# A nanobody against a bacterial DUF4926 protein

The target is a DUF4926 domain-containing protein from bacteria.

Target sequence: MRSQVSFTLFDVVTLKVDIPEEKLLRGMQGVVIDIYETPEKAYEVEFCDDEGKTISQLALLPDQVG

Starting nanobody, numbered sequentially rather than by an antibody scheme: QVQLQESGGGLVQAGGSLRLSCAASGRIGKLLAMGWYRQAPGKEREFVATITYRDKIIYADSVKGRFTISRDNAKNTVYLQMNSLKPEDTAVYYCAALYLVAISGGPPNFETKDYWGQGTQVTVSS

This is the structural model for those sequences.
């Protein structure tokens, strides 16, 4: 079965890996707020608390999100 | 619940200008973007312009250089300045807003949700 291979601006994505230095855990959701094509495909993702405040924001590779 | 109220439409001669406004009221989550779409009689609704909460701006090719979108950071209000209007710009203009909304259960989960205004008529006579 095909998985989703790309995301667009404002897609909600789920972290597929732990990122301890950002206090992010697998399964947390964020929103795509920018898309980079060079030097390689990456997504700027903002992770928010339930009040909409930013927890962390970082660039993630396609295989780190789903 | 969010409501969107457009204003500023009307009748204008070709070459003229109009400024549309749209105010979002209510609270549901984080406002990600506001924008404008339009629908002429017998046609599908088409994208016009959007501005994001980080001030990224995207225009449809048909309006670039003639229309300018802007927002008021404090008021959840978006504006569309329409210059050099042409008869083919005649349409009902709809404001749209995209929100990130938390959904209940476990760790914070989110979805996006669209809201639409009722539309404002713009008529450009030749």
């Amino acid at each position: 079965m095909r998985s989703q291979v790309s995301f667009t601006l404002f897609d909600v994505v789920t972290l597929k890996v732990d990122i301890p230095e950002e206090k992010l855990l697998r399964g947390m959701q964020g929103v795509v707020i920018d898309i980079y094509e060079t030097p390689e495909k990456a997504y700027e993702v903002e992770f928010c608390d339930d009040e909409g405040k930013t927890i962390s924001q970082l660039a993630l590779l396609p295989d780190q999100v789903g | 619940q969010v409501q969107l109220q457009e204003s500023g439409g009307g009748l204008v001669q070709a070459g003229g200008s109009l400024r549309l406004s749209c105010a979002a009221s209510g609270r549901i989550g984080k406002l990600l973007a506001m924008g404008w779409y339009r629908q002429a009689p017998g046609k599908e609704r088409e994208f016009v312009a959007t501005i994001t909460y980080r001030d990224k701006i995207i225009y449809a090719d048909s309006v670039k250089g003639r229309f300018t979108i802007s927002r008021d950071n404090a008021k959840n209000t978006v504006y569309l300045q329409m210059n050099s209007l042409k008869p083919e710009d005649t349409a009902v203009y709809y404001c749209a807003a995209l929100y990130l909304v938390a959904i209940s259960g476990g760790p914070p989960n989110f979805e996006t949700k669209d809201y639409w205004g009722q539309g404002t008529q713009v008529t450009v006579s030749s």

All structures and binding effects described here, however plausible, are computed predictions and not measurements.

## The CDR3 rim

The first trial introduces G105P and N109Q, and the variant is predicted to bind more strongly than the starting design. Gln109 lies against target Gln29, as asparagine does, and its longer side chain adds a hydrogen bond. Position 105 makes no lasting contact before or after. Elsewhere, binder Arg54 gains a hydrogen bond to target Gln57, and binder Pro108 settles against target Asp49 and Asp50. Either substitution could be responsible, and both enter the template, the best design so far, on which each new trial is built.

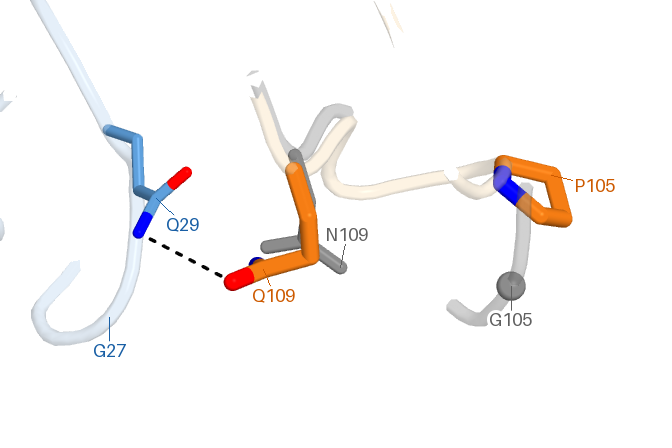
N109Q and G105P near target Gly27 and Gln29, with old side chains in gray, new ones in orange and target residues in blue. The close-ups each come from a single predicted structure, whose polar contacts are dashed; only those that persist from model to model count as bonds in the text.

## Around target Glu46 and Phe10

Y53L with L98I brings a predicted loss of affinity. In the template, Tyr53 of CDR2 rests on target Ile33 and hydrogen-bonds to target Glu46; here leucine does neither. Position 98 in CDR3 keeps its contact with target Phe10, so the missing tyrosine is the likelier cause.

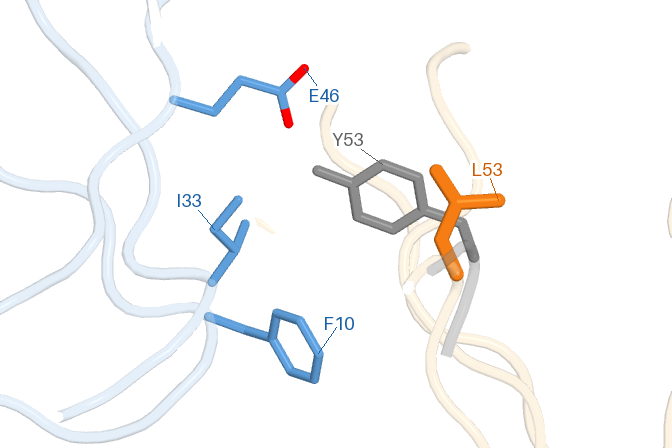
Y53L with target Phe10, Ile33 and Glu46.

Carrying K30N, R54K and A102N, the modelled complex appears less stable than the template's. Asn30 in CDR1 keeps a hydrogen bond to the backbone of target Gly52 but, being neutral, cannot replace lysine's salt bridge to target Glu46. Binder Lys54 lacks arginine's packing against target Ile33. A new hydrogen bond from binder Asn102 to the backbone of target Asp50 apparently fails to compensate.

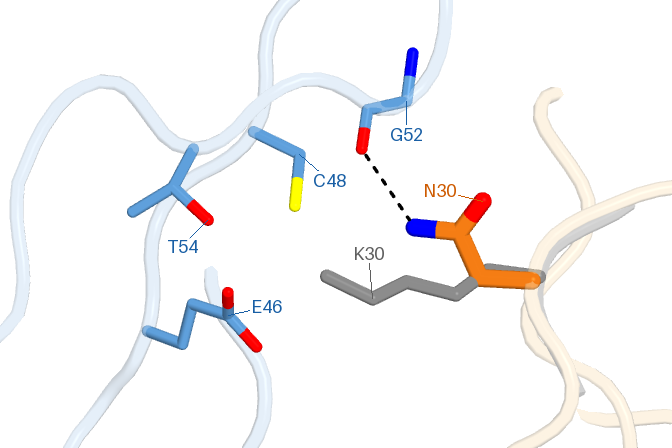
K30N with target Glu46, Cys48, Gly52 and Thr54.

The variant combining L32W and A102D is predicted to bind far less strongly than the template. Originally, Leu32 of CDR1 touches target Phe10 and Ala102 of CDR3 touches target Asp50. The variant cannot be placed reliably, so crowding by tryptophan and repulsion between the aspartates are only conjectures.

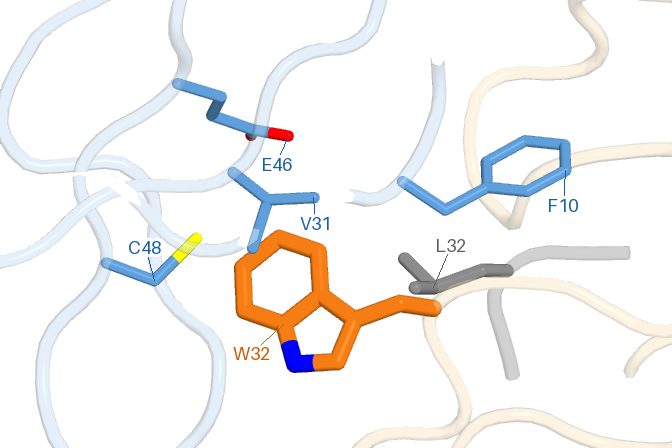
L32W with target Phe10, Val31, Glu46 and Cys48.

## CDR2 and the edge at target Met28 and Gln29

For P107L, the prediction is essentially unchanged affinity. Leucine sits against target Met28, which the CDR3 proline only grazes, while binder Arg54 loses its hydrogen bond to target Gln57. The extra hydrophobic contact brings no net benefit, and the template stands.

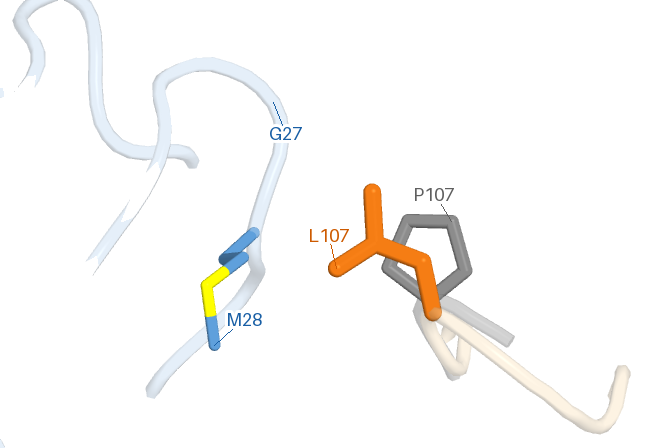
P107L beside target Gly27 and Met28.

With Y53L, S104G and Q109R, the computed complex looks less stable than the template's. Binder Leu53 reaches target Ile33 this time but has no hydroxyl for target Glu46. Binder Arg109 gives up glutamine's hydrogen bond and most of its contact with target Gln29, while position 104 remains disengaged. Both Y53L variants lose the tyrosine's hydrogen bond, which suggests that it matters, although neither isolates it.

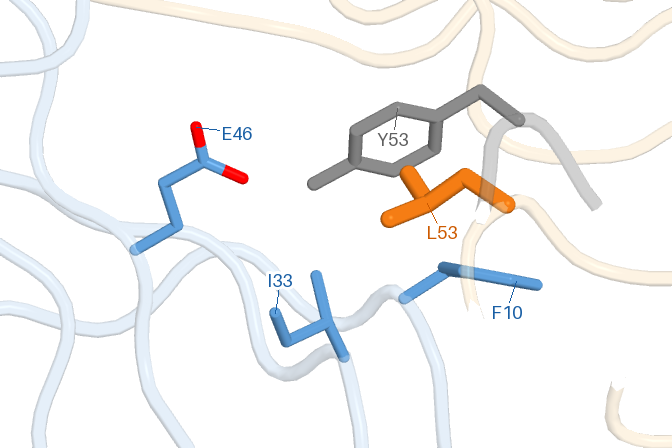
Y53L among target Phe10, Ile33 and Glu46.

The variant bearing K56R, P108N and Q109L is expected to bind about as strongly as the template. Binder Arg56 preserves the salt bridge to target Asp34. Binder Asn108 trades proline's packing on target Asp49 and Asp50 for hydrogen bonds to the target backbone at Gln29 and Cys48. Binder Leu109 still touches Gln29 but loses the side-chain hydrogen bond. These exchanges may cancel, and none is kept.

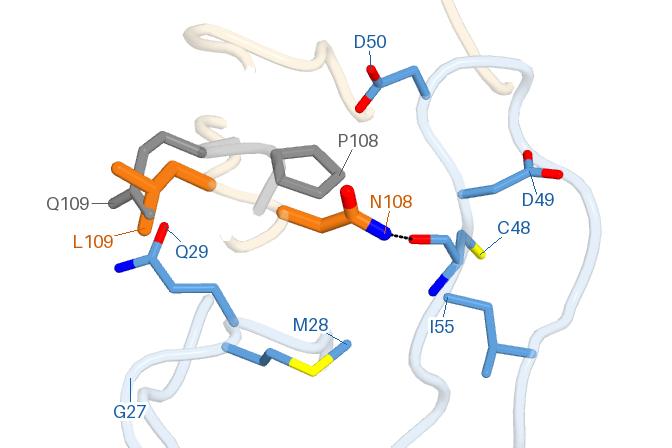
P108N and Q109L with target Gln29, Cys48, Asp49, Asp50 and their neighbours.

## The surface around target Val31

T52I with L100W brings a large predicted loss of affinity. In the template, Thr52 of CDR2 meets target Phe10 and Leu100 of CDR3 meets target Val31. The larger replacements may not fit, but no dependable arrangement of the complex emerges to show which is at fault.

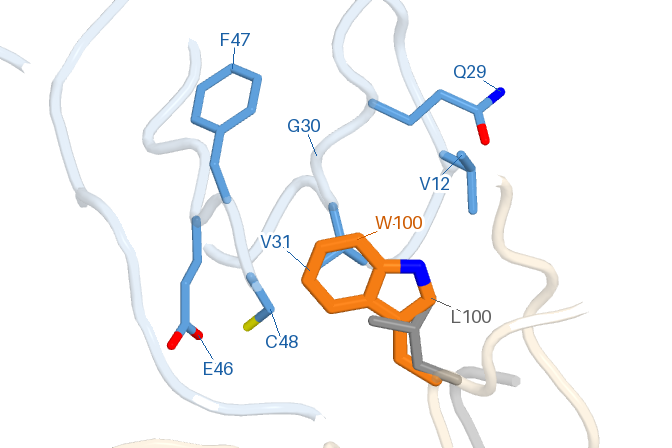
L100W with target Val12, Gly30, Val31, Cys48 and nearby residues.

Carrying L100G alone, the modelled complex appears far less stable than the template's, and its geometry is uncertain. Glycine removes the side chain that covers target Val31 and makes the loop more flexible. By inference, this site needs hydrophobic filling.

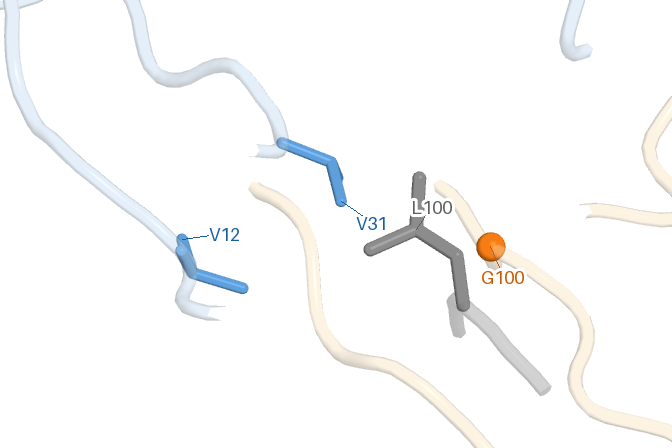
L100G beside target Val12 and Val31.

The L32F variant is predicted to bind far more weakly than the template. Pairing an aromatic ring with target Phe10 might seem attractive, yet no trustworthy binding mode results. The space that takes a branched leucine may not accommodate a larger, rigid ring.

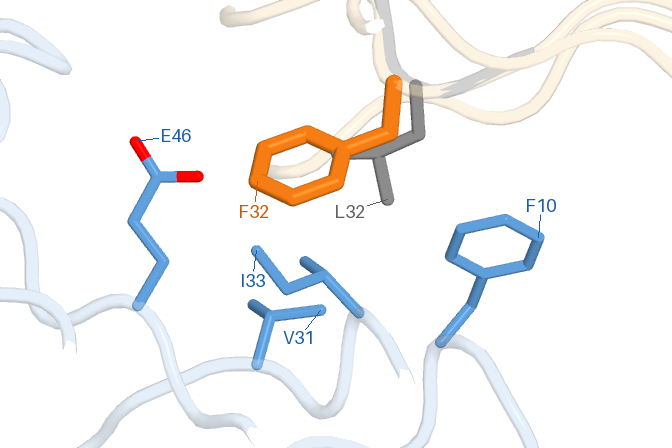
L32F with target Phe10, Val31, Ile33 and Glu46.

For L100F, the prediction is a gain in affinity. Where leucine rests only on target Val31, phenylalanine spreads across target Val12, Gly30, Val31 and Cys48, and binder Leu32 now reaches Val31 too. Burying more of this nonpolar strand surface seems to outweigh the loss of hydrogen bonds from binder Lys30 to target Gly52 and from binder Gln109 to target Gln29. Phe100 joins the template.

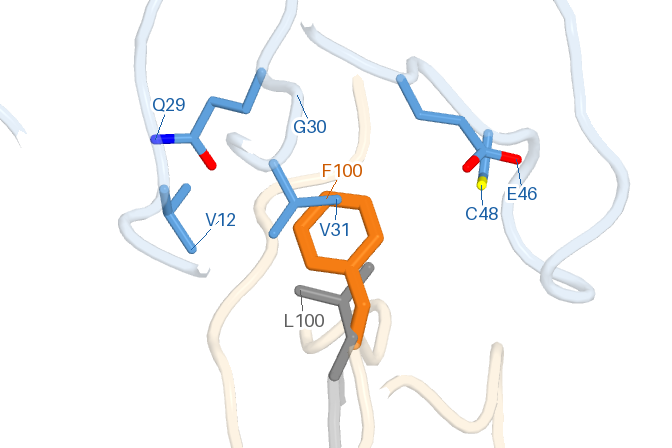
L100F with target Val12, Gln29, Gly30, Val31, Glu46 and Cys48.

With L32T and T112W, the computed complex looks far less stable than the new template's. There, binder Leu32 lies against target Phe10 and Val31, while Thr112 of CDR3 only brushes the same patch. Threonine at 32 could leave a gap, or tryptophan at 112 could intrude; the variant's placement is too uncertain to tell.

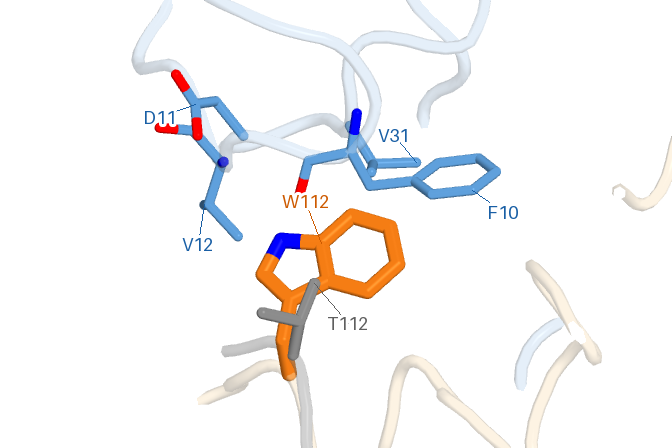
T112W, laid onto the template's pose, with target Phe10, Asp11, Val12 and Val31.

The variant with F100M and Q109V is expected to bind far less strongly than the template. Methionine keeps target Val31 and Cys48 but loses Val12 and Gly30, and binder Leu32 slips off Val31. Position 109 hardly meets target Gln29 in either design, so exchanging a broad ring for a narrow, flexible chain is the more probable cause.

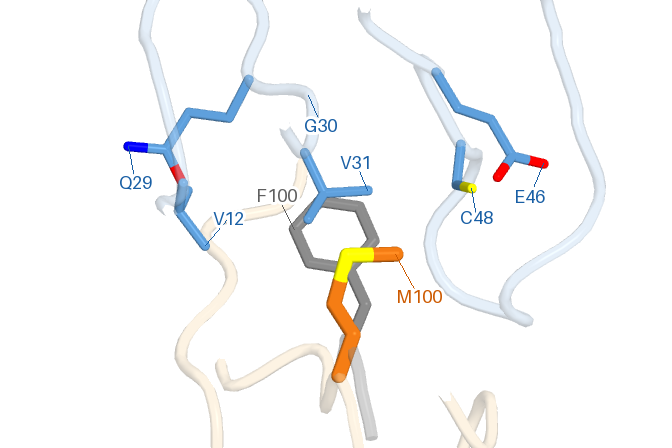
F100M with target Val12, Gln29, Gly30, Val31, Glu46 and Cys48.

## The target's strand and loop from Glu46 to Gly52

Together, I58D, A102P and P107G bring a predicted gain in affinity. Binder Pro102 takes over alanine's contact with target Asp50, while positions 58 and 107 have no persistent partner before or after. Binder Gly29 gains a backbone-to-backbone hydrogen bond with Asp50, and binder Arg54 a salt bridge with target Asp34, although binder Ala33 leaves target Phe10. Proline may steady CDR3, but the substitutions' effects cannot be separated. All three pass into the template.

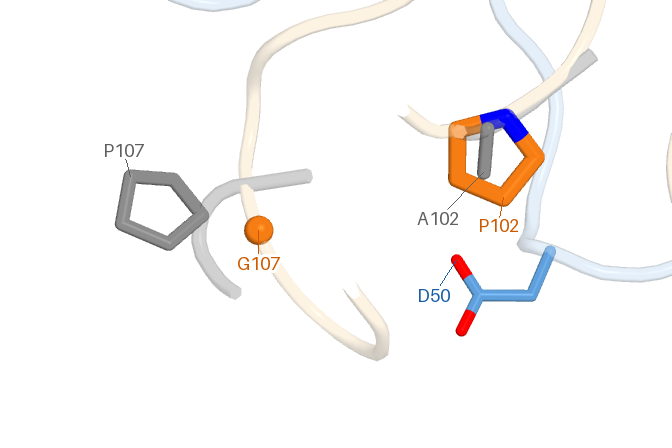
A102P and P107G with target Asp50.

Carrying the reversion F100L, the modelled complex appears less stable than the template's. Leucine retains target Val31 but gives up Val12, Gly30 and Cys48. This mirrors the forward substitution and supports the value of the ring's wider coverage in a different background.

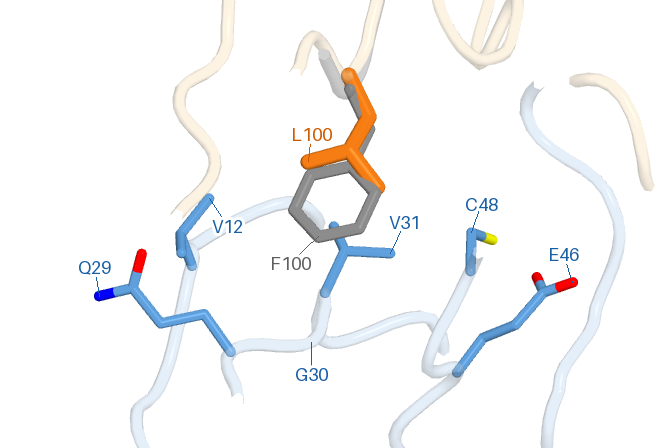
F100L with target Val12, Gln29, Gly30, Val31, Glu46 and Cys48.

The K30T variant is predicted to bind far more weakly than the template. Lysine stretches along target Glu46, Cys48 and Gly52 and forms a salt bridge with Glu46; short, neutral threonine scarcely reaches them. Contacts from binder Gly29, Pro102 and Gly106 to target Asp50 also vanish, suggesting that lysine helps seat the neighbouring loops.

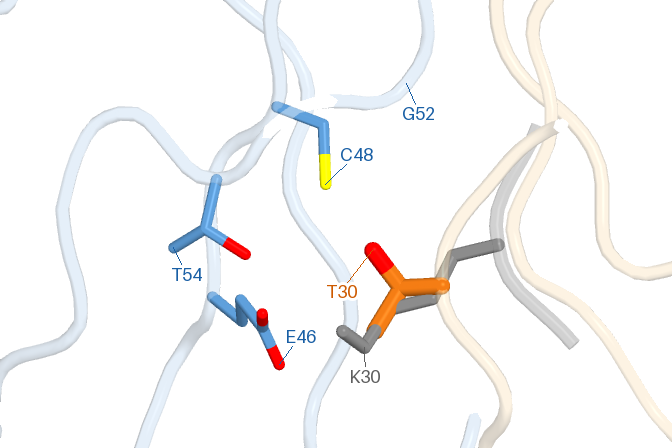
K30T with target Glu46, Cys48, Gly52 and Thr54.

## The interface as a whole

The best design carries I58D, L100F, A102P, G105P, P107G and N109Q, and is predicted to bind far more strongly than the starting nanobody.

Its sequence: QVQLQESGGGLVQAGGSLRLSCAASGRIGKLLAMGWYRQAPGKEREFVATITYRDKIDYADSVKGRFTISRDNAKNTVYLQMNSLKPEDTAVYYCAALYFVPISPGGPQFETKDYWGQGTQVTVSS

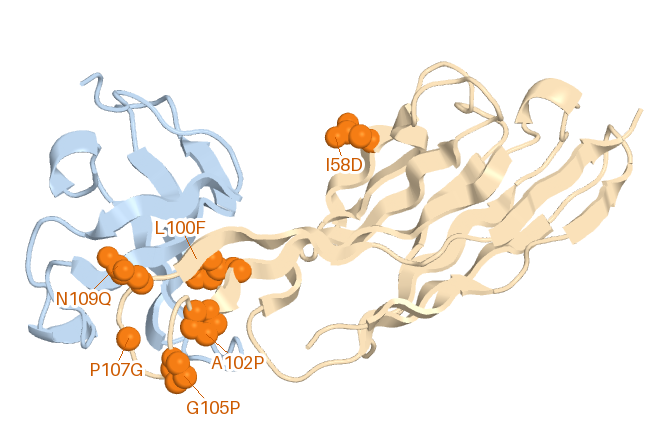
The whole final complex, with the target pale blue, the binder pale orange and side chains that differ from the start as orange spheres.

The predictions favor a binder that closely covers the target's nonpolar strand surface. At binder position 100, phenylalanine does best among the residues tried, spanning target Val12, Gly30, Val31 and Cys48. At position 32 they favor leucine, against target Phe10 and Val31. Target Glu46 calls for a long, positive lysine at binder position 30 and probably a hydrogen-bonding tyrosine at 53. The CDR3 rim at 107 to 109 appears more tolerant.

The predictions argue against shrinking position 100, placing an aromatic ring at 32, or giving 30 a short, neutral side chain. Tryptophan at 100 or 112 and aspartate at 102 also warrant caution, though each appears only alongside another substitution.